# Lab notes: a three-helix minibinder on a 13 kDa ribonucleoprotein-associated protein

## The target and its site

The target is a eukaryotic 13 kDa ribonucleoprotein-associated protein, of a family known for binding kink-turn RNA. The sequence used may be one domain of it.

Target sequence: MSAPNPKAFPLADAALTQQILDVVQQAANLRQLKKGANEATKTLNRGISEFIIMAADCEPIEILLHLPLLCEDKNVPYVFVPSRVALGRACGVSRPVIAASITTNDASAIKTQIYAVKDKIETLLI

The binder is a 66-residue minibinder of three helices, and it touches the target mainly through helices 1 and 3.

Starting design: SRRRRREFIWRIIREALEKFAKRPGLSPELRKMIRELLELIAQGRYREVIKLLIKFSQALPKEQEQ

Co-folded model of the target and the binder:
């Protein structure tokens, strides 16, 4: 097993990773998800992102490094999961996904699950 | 703390760009962007770094649209 990429901060542990991927899958089913680094950037600039997920095995990881800065500027939680393949599956596609954005919906059926994940991510960002 | 986290992320990005600049075969366009980014980082021009880093990300090959 390869060592974690130190540039992928913060990295979710196995339990939080599974919780994140479950929420991503539910968000995809409810059309509350944008896939891709460019789409994630757009949601941050538009102010419609609840939190951002990135993949720690992205190569080169420099493709993603504007996202932590933009999230800090917009006060949006962000987190890395270990695998872009796993993130792609959670997004409902058969290709890797290096970044995704959970989008805001005040009437969402998964609002409680989204906020539970946001709280845990914010603990990592301390 | 939030301040410590921001300092850490700034350092991650600066070091990543410095290392990326040493890659063989780096295009002149990317080399110029990295030089400009490092200058903006040294000046603490946070939002300008974000804007140019977005362009840098879009200039890197493959998987950008994932």
């Amino acid at each position: 097993m390869s060592a974690p990429n130190p540039k992928a901060f913060p990295l979710a542990d196995a339990a939080l990773t599974q919780q994140i991927l479950d929420v991503v899958q539910q968000a995809a089913n409810l059309r509350q998800l944008k896939k891709g680094a460019n789409e994630a950037t757009k949601t941050l600039n538009r102010g419609i992102s609840e939190f951002i997920i990135m993949a720690a095995d992205c190569e080169p990881i420099e493709i993603l490094l504007h996202l932590p800065l933009l999230c800090e500027d917009k006060n949006v939680p962000y987190v890395f999961v270990p695998s872009r393949v796993a993130l792609g599956r959670a997004c409902g596609v058969s290709r890797p996904v290096i970044a995704a954005s959970i989008t805001t919906n005040d009437a969402s059926a998964i609002k409680t699950q989204i906020y539970a994940v946001k709280d845990k991510i914010e603990t990592l960002l301390i | 703390s939030r301040r410590r986290r921001r300092e850490f992320i700034w350092r991650i990005i600066r070091e990543a760009l410095e290392k990326f600049a040493k890659r063989p075969g780096l295009s002149p366009e990317l080399r110029k962007m990295i030089r400009e980014l490092l200058e903006l980082i040294a000046q603490g021009r946070y939002r300008e770094v974000i804007k140019l880093l977005i362009k840098f990300s879009q200039a890197l090959p493959k998987e950008q649209e994932q």

The site on the target is mixed. Leu65, Leu69 and Leu70 form an oily patch, with His66 and Ile63 close by and Phe9, Pro60, Leu125 and Ile126 further out. Acidic residues (Glu62, Glu72, Asp73, Glu122) are scattered among them, and Lys7 adds a positive charge. The structures and the verdicts on binding below were all computed; none of it was measured.

## Helices 1 and 3 over the leucine patch

The first variant paired I13A on helix 1 with L53K on helix 3, and its predicted binding was much weaker than the starting design's. In the start, binder Ile13 packed against target Leu69, and binder Leu53 against target His66. The model of the variant settled on no reliable placement, so no new contacts can be read. Trimming one oily side chain and charging another probably suited this patch poorly, but the two effects cannot be separated. The starting design remained the current lead.

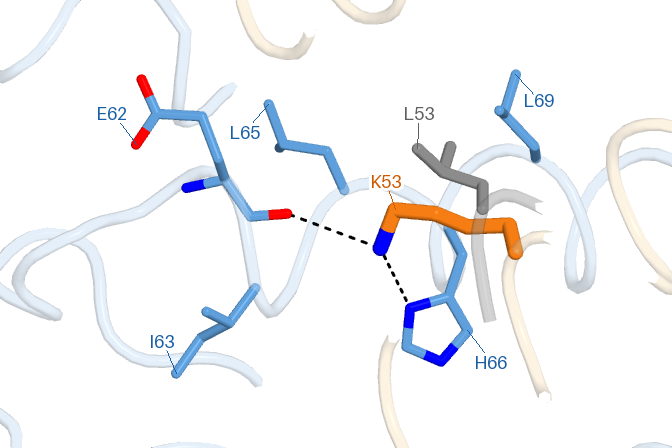
Close-up of L53K, with the old side chain in gray, the new one in orange and target residues Glu62, Ile63, Leu65, His66 and Leu69 in blue. In every panel, a dashed line is a polar contact in that particular model; only those that persist from model to model count as bonds in the text.

The next variant carried I12A on helix 1 and R47K on helix 3, and is expected to be a much weaker binder than the lead. Binder Ala12 still touched target Lys7, as Ile12 had. Binder Arg47 had held a salt bridge with target Asp73, whereas Lys47 kept no lasting contact, despite having the same charge. Losing that charge pair may have hurt, though the smaller Ala12 could share the blame. The lead did not change.

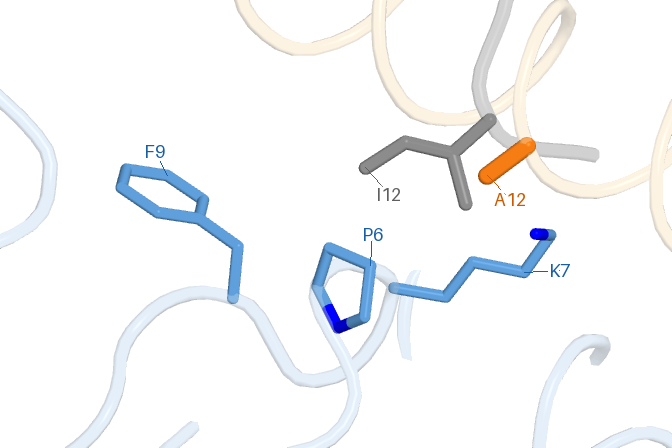
Close-up of I12A, with target residues Pro6, Lys7 and Phe9.

## Charges along the edge

K19E, a single change on helix 1, gave a variant with higher predicted affinity than the lead. Binder Lys19 had sat close to target Lys7, two positive charges side by side. Glu19 formed a salt bridge with that same lysine. Swapping repulsion for attraction is the likely reason, and this variant became the current lead.

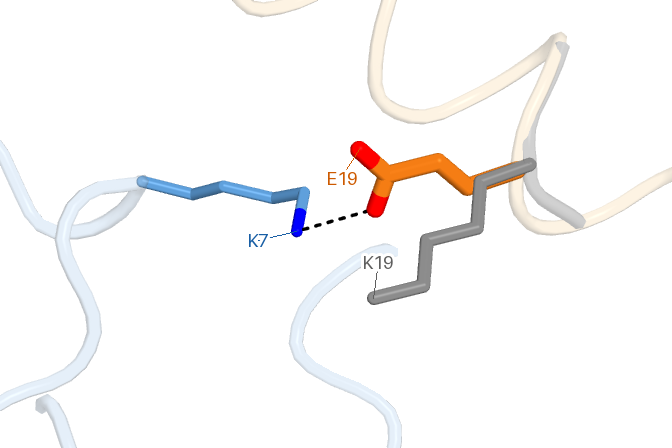
Close-up of K19E, with target residue Lys7.

R6K on helix 1 was then combined with E63S near the end of helix 3, and predicted binding was about level with the lead. Binder Lys6 lay against target Glu72 just as Arg6 had. Binder Glu63 had only grazed target Glu59 and Ile98, and Ser63 only grazed Ile63. With so little altered at either place, a flat result is unsurprising. Neither change was carried forward.

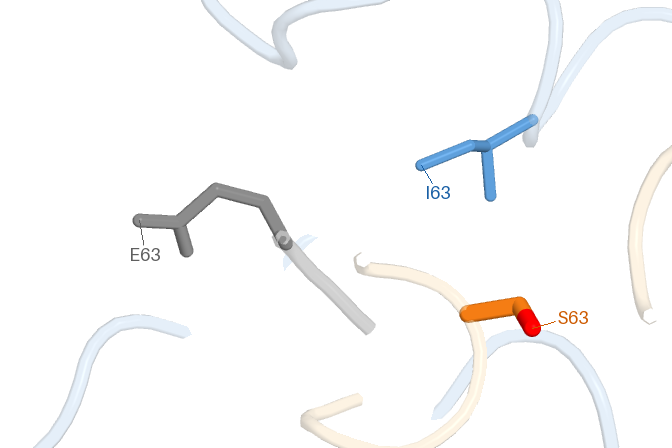
Close-up of E63S, with the old binder laid onto the new pose and target residue Ile63.

F56Y on helix 3 and Q66W at the binder's last residue came together, and predicted affinity was much lower than the lead's. Yet contacts were gained: binder Tyr56 now packed against target Ile63, while Trp66 spread over Lys35, Gly36, Val93, Arg95 and Val97 and made backbone-to-backbone hydrogen bonds with Pro96 and Ile98. Elsewhere, binder Arg47 lost its salt bridge with target Asp73, and binder Ser57 its hydrogen bond to the backbone of Ile63. The new contacts may have come at the expense of those older ones. The lead stood.

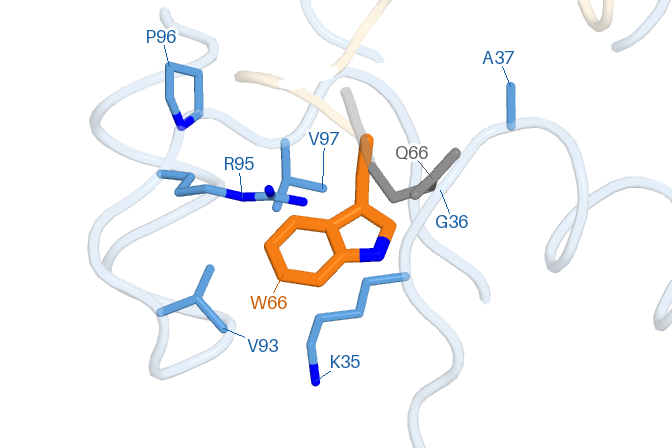
Close-up of Q66W, with target residues Lys35, Gly36, Ala37, Val93, Arg95, Pro96 and Val97.

The following variant joined R5V on helix 1 to P61E on helix 3, and is expected to be a stronger binder than the lead. Binder Arg5 had reached target Phe9, Glu72 and Leu125, with a salt bridge to Glu72 and a hydrogen bond to the backbone of Leu125. Val5 gave those up and lay against Leu125 and Ile126 instead. Binder Arg2 took over the salt bridge with Glu72, and Glu61 packed against target Ile63, where Pro61 had made no lasting contact. An oily residue beside Leu125 and Ile126 is a sensible match, but the gain belongs to the pair. Both changes were kept, alongside K19E, in the new lead.

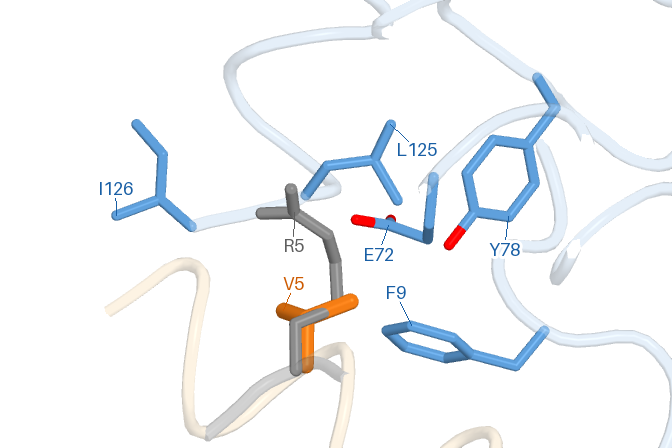
Close-up of R5V, with target residues Phe9, Glu72, Tyr78, Leu125 and Ile126.

R6A on helix 1 and R23P in the loop after it were tried together, and predicted binding was weaker than the lead's. In the lead, binder Arg6 formed a salt bridge with target Glu72, and binder Arg23 one with target Glu62. Neither Ala6 nor Pro23 kept any lasting contact. Losing both contacts at once may explain the drop, but it cannot be assigned to either position. The lead was unchanged.

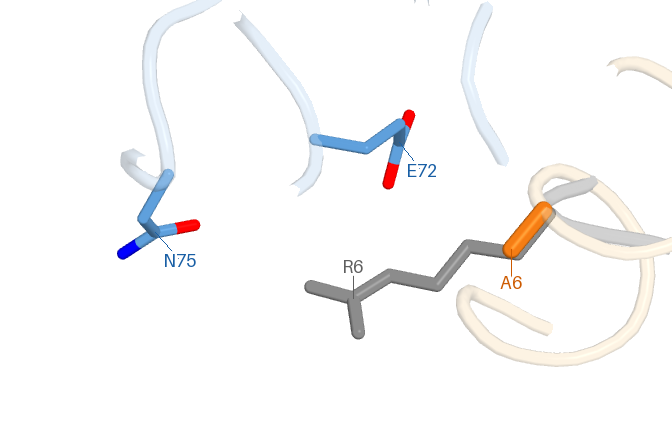
Close-up of R6A, with target residues Glu72 and Asn75.

## Helix 3 over His66 and Leu69

L53N, made alone on helix 3, is expected to be a much weaker binder than the lead. Binder Leu53 had packed against target His66; Asn53 still did, and touched Leu69 as well. The loss is therefore not visible as a missing contact at this position. A likely reason is that a polar side chain suits this oily surface less well than leucine. The lead held.

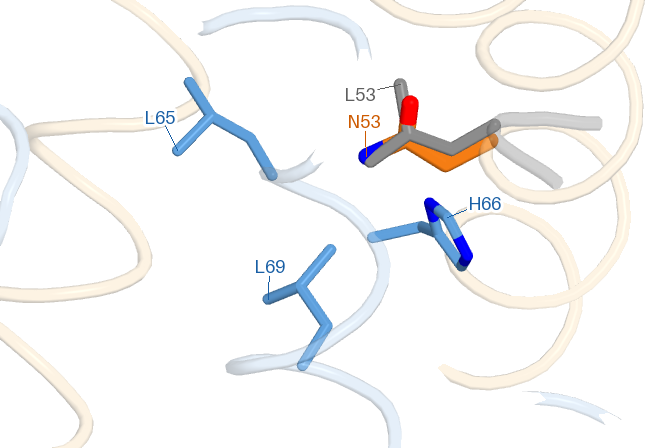
Close-up of L53N, with target residues Leu65, His66 and Leu69.

I50Y and L53F, both on helix 3, put aromatic rings in place of two aliphatic side chains, and predicted affinity was much lower than the lead's. Binder Ile50 had packed against target Leu69, while Tyr50 only brushed Leu70. Binder Phe53 covered more than Leu53 had, reaching Leu65, His66 and Leu69. The larger rings may have fitted poorly here, though which one mattered more is unknown. Neither was retained.

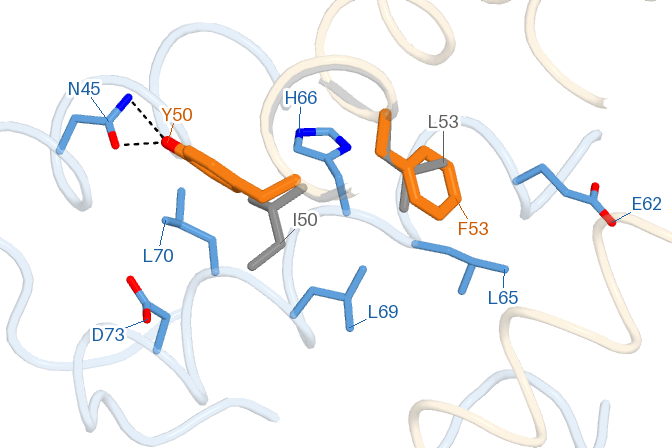
Close-up of L53F and I50Y, with target residues Asn45, Glu62, Leu65, His66, Leu69, Leu70 and Asp73.

## The start of helix 1, and helix 2

R2K, at the start of helix 1, left predicted binding essentially unchanged. Binder Arg2 had formed salt bridges with target Glu72 and Glu122 and lain against Leu125. Lys2 kept only the salt bridge with Glu72. Keeping the positive charge there may have been enough. The lead still had Arg2.

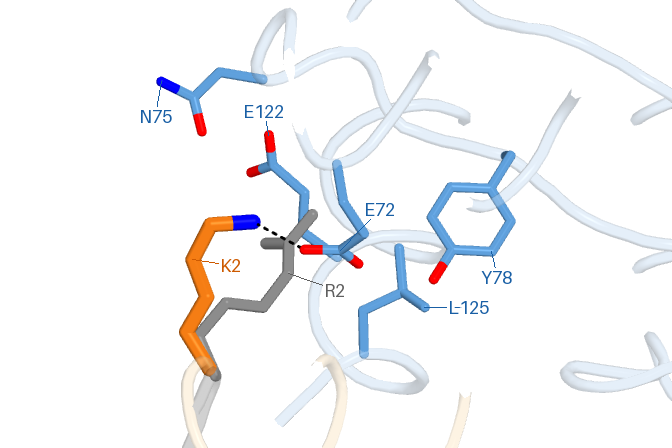
Close-up of R2K, with target residues Glu72, Asn75, Tyr78, Glu122 and Leu125.

P28G, on helix 2, also gave a variant predicted to bind about as well as the lead. Neither Pro28 nor Gly28 made lasting contact with the target, which fits the flat outcome. Binder Arg23 did lose its salt bridge with target Glu62, without visible cost. The change was not adopted.

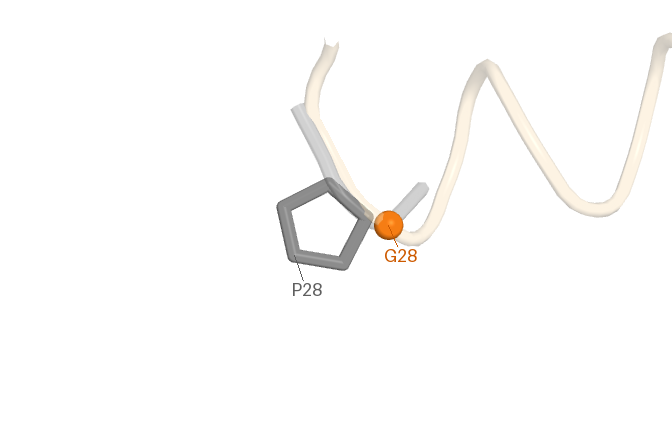
Close-up of P28G, where no target residue is close enough to be drawn.

## Helix 3 beside Ile63, and its neighbors

S57T and L60K, both on helix 3, were combined, and the variant is expected to be a much weaker binder than the lead. Binder Ser57 had hydrogen-bonded to the backbone of target Ile63; Thr57 bonded to His66 instead. Binder Leu60 had packed against target Glu62 and Ile63, and Lys60 kept only Ile63. The lost bond to Ile63's backbone may have contributed, as may the charge at position 60. The lead was not replaced.

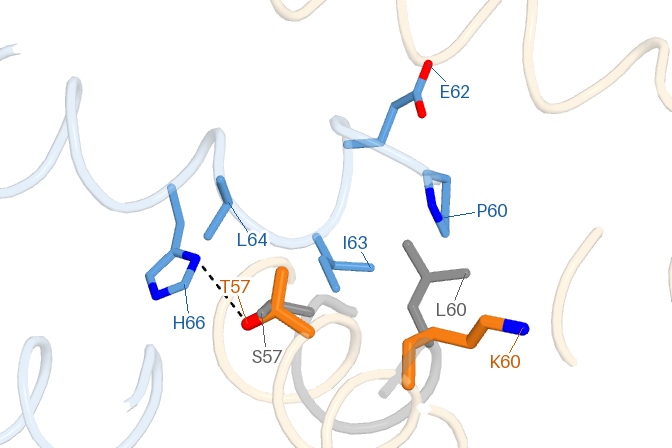
Close-up of S57T and L60K, with target residues Pro60, Glu62, Ile63, Leu64 and His66.

F20L on helix 1 and I54D on helix 3 made up another variant, and its predicted binding was much weaker than the lead's. Binder Phe20 had rested on target Pro60 and Glu62, and Leu20 reached only Glu62. Binder Ile54 had packed against target Thr41 and His66, and Asp54 kept only His66. A negative charge in place of an oily side chain is a plausible cause, but F20L came with it. The lead remained.

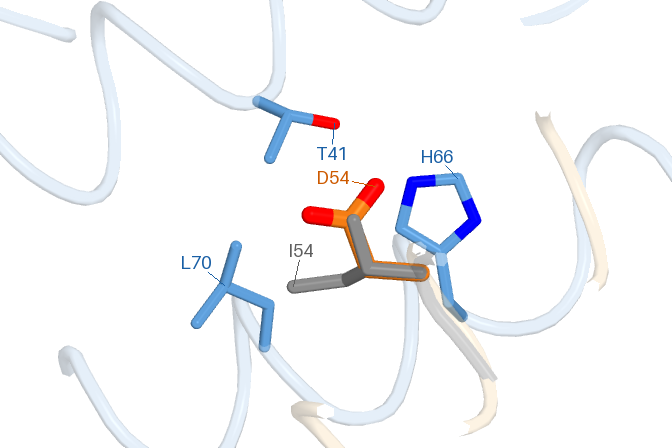
Close-up of I54D, with target residues Thr41, His66 and Leu70.

## Facing Leu65 and Leu69 again

A16N on helix 1 and I50S on helix 3 were tested together, and predicted affinity was lower than the lead's. Binder Asn16 kept Ala16's contacts with target Lys7 and Glu62, and added Leu65 and a hydrogen bond to Glu62. Binder Ser50 barely reached Leu69, which Ile50 had packed against. Ser50's small, polar side chain probably offered Leu69 too little, although the pair was never split. Neither change went forward.

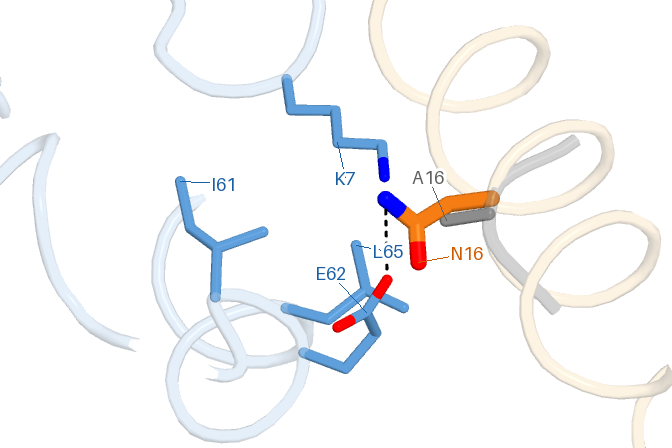
Close-up of A16N, with target residues Lys7, Ile61, Glu62 and Leu65.

I13F, alone on helix 1, is expected to be a weaker binder than the lead. Binder Ile13 had packed against target Leu65 and Leu69; Phe13 held Leu69 but lost Leu65. The bulkier ring seems to have suited this spot less well, even though other binder residues gained contacts with target Phe9 and Pro60. Ile13 stayed.

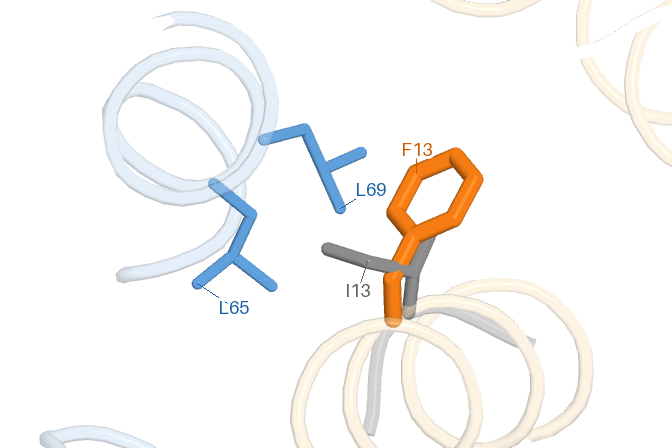
Close-up of I13F, with target residues Leu65 and Leu69.

I50F, alone on helix 3, also had weaker predicted binding than the lead. Binder Phe50 packed against target Leu69 as Ile50 had, so the contact itself survived. Binder Arg47, however, lost its salt bridge with target Asp73, and binder Ile13 its contact with Leu65. The larger side chain may have disturbed its neighbors. Ile50 was kept.

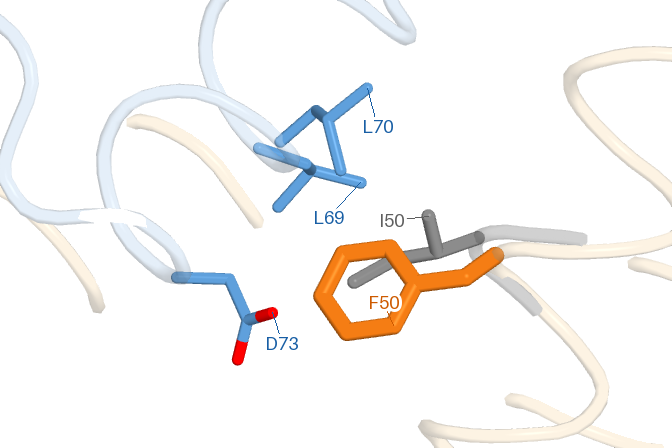
Close-up of I50F, with target residues Leu69, Leu70 and Asp73.

## The edge at Ile63 and Pro60

S57V, a single change on helix 3, brought much lower predicted affinity than the lead's. Binder Val57 still packed against target Ile63 and His66, but the hydrogen bond to the backbone of Ile63 was gone. Valine's side chain cannot make such a bond, which is the likeliest reason for the loss. The lead kept Ser57.

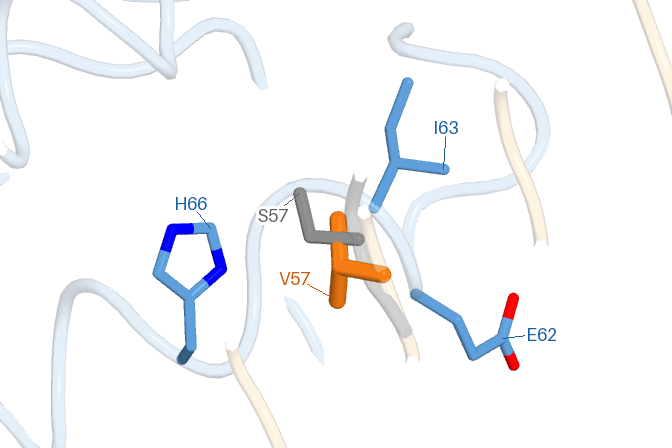
Close-up of S57V, with target residues Glu62, Ile63 and His66.

R6V on helix 1 came with Q64M near the end of helix 3, and predicted binding did not move appreciably. Binder Val6 gave up Arg6's salt bridge with target Glu72 but still lay against that residue, and Met64 rested on target Pro60 as Gln64 had. The retained packing may be why little changed. The lead carried on as before.

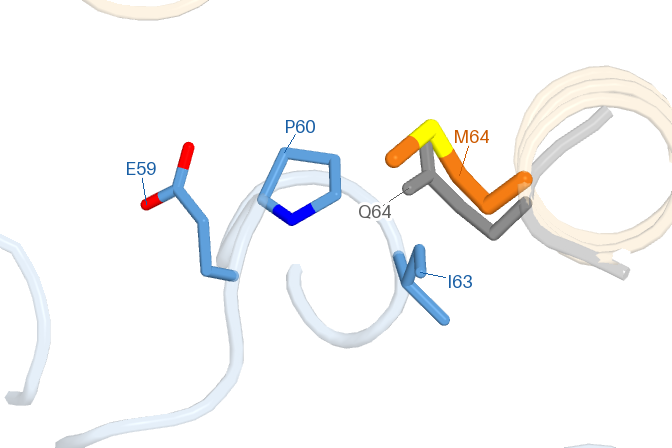
Close-up of Q64M, with target residues Glu59, Pro60 and Ile63.

F20Y, on helix 1, is predicted to bind about as well as the lead. Binder Tyr20 lay against target Pro60 and Glu62, exactly as Phe20 had. The preserved aromatic ring probably accounts for that. Phe20 was left in place.

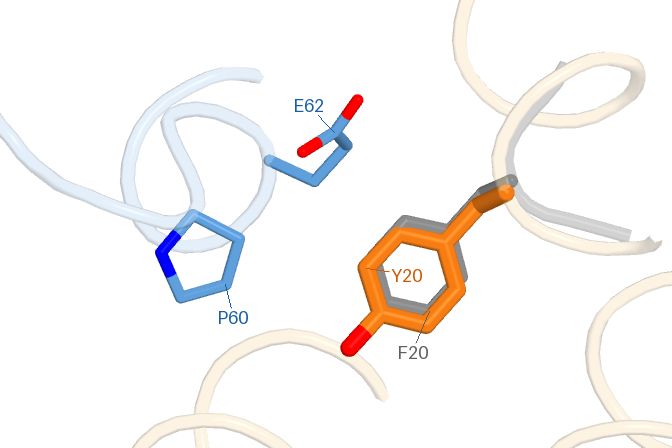
Close-up of F20Y, with target residues Pro60 and Glu62.

## The best design

The overall best is the lead carrying K19E, R5V and P61E, and it is expected to be a far stronger binder than the starting design.

Final design: SRRRVREFIWRIIREALEEFAKRPGLSPELRKMIRELLELIAQGRYREVIKLLIKFSQALEKEQEQ

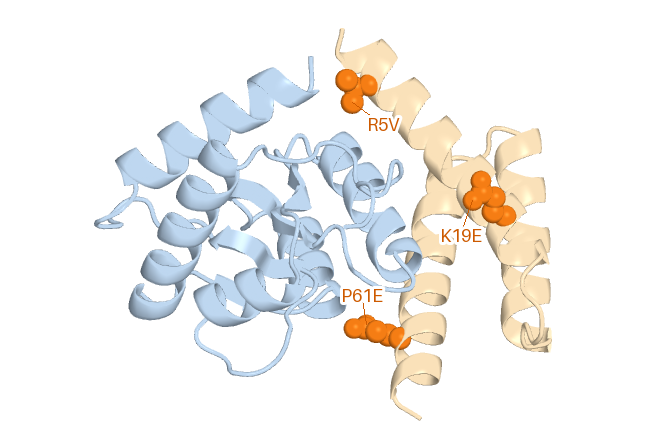
The whole final complex, with the target in pale blue, the binder in pale orange and the side chains that differ from the start as orange spheres.

## What this target wants from a binder

The predictions favor an oily, aliphatic core facing target Leu65, His66 and Leu69. Binder positions 13 and 50 are best served by isoleucine: phenylalanine alone weakened predicted binding at each. Position 53 favors leucine, since asparagine alone was much worse; lysine and phenylalanine also did badly there, but in company. Ile54 probably belongs to this core too, though its only test was shared.

Position 57 calls for a small side chain that can hydrogen-bond to the backbone of Ile63; serine did this, and valine could not.

Around the core, charge should answer charge. A negative residue at position 19 suits Lys7, and a positive one at position 2 suits Glu72. Arg47 opposite Asp73 looks useful but was not tested alone. Valine at 5 and glutamate at 61 are favored as a pair. An aromatic ring at 20 suits Pro60, with phenylalanine and tyrosine equally good.

Positions 6, 23 and 28 look more tolerant, though the paired loss of Arg6 and Arg23 contacts did come with weaker predicted binding.

What to avoid is polar or charged residues in the oily core, oversized rings at 13 and 50, and like charges facing each other. Extra contacts are no guarantee either: the variant with tryptophan at the chain's end gained many and was still predicted to bind much more weakly.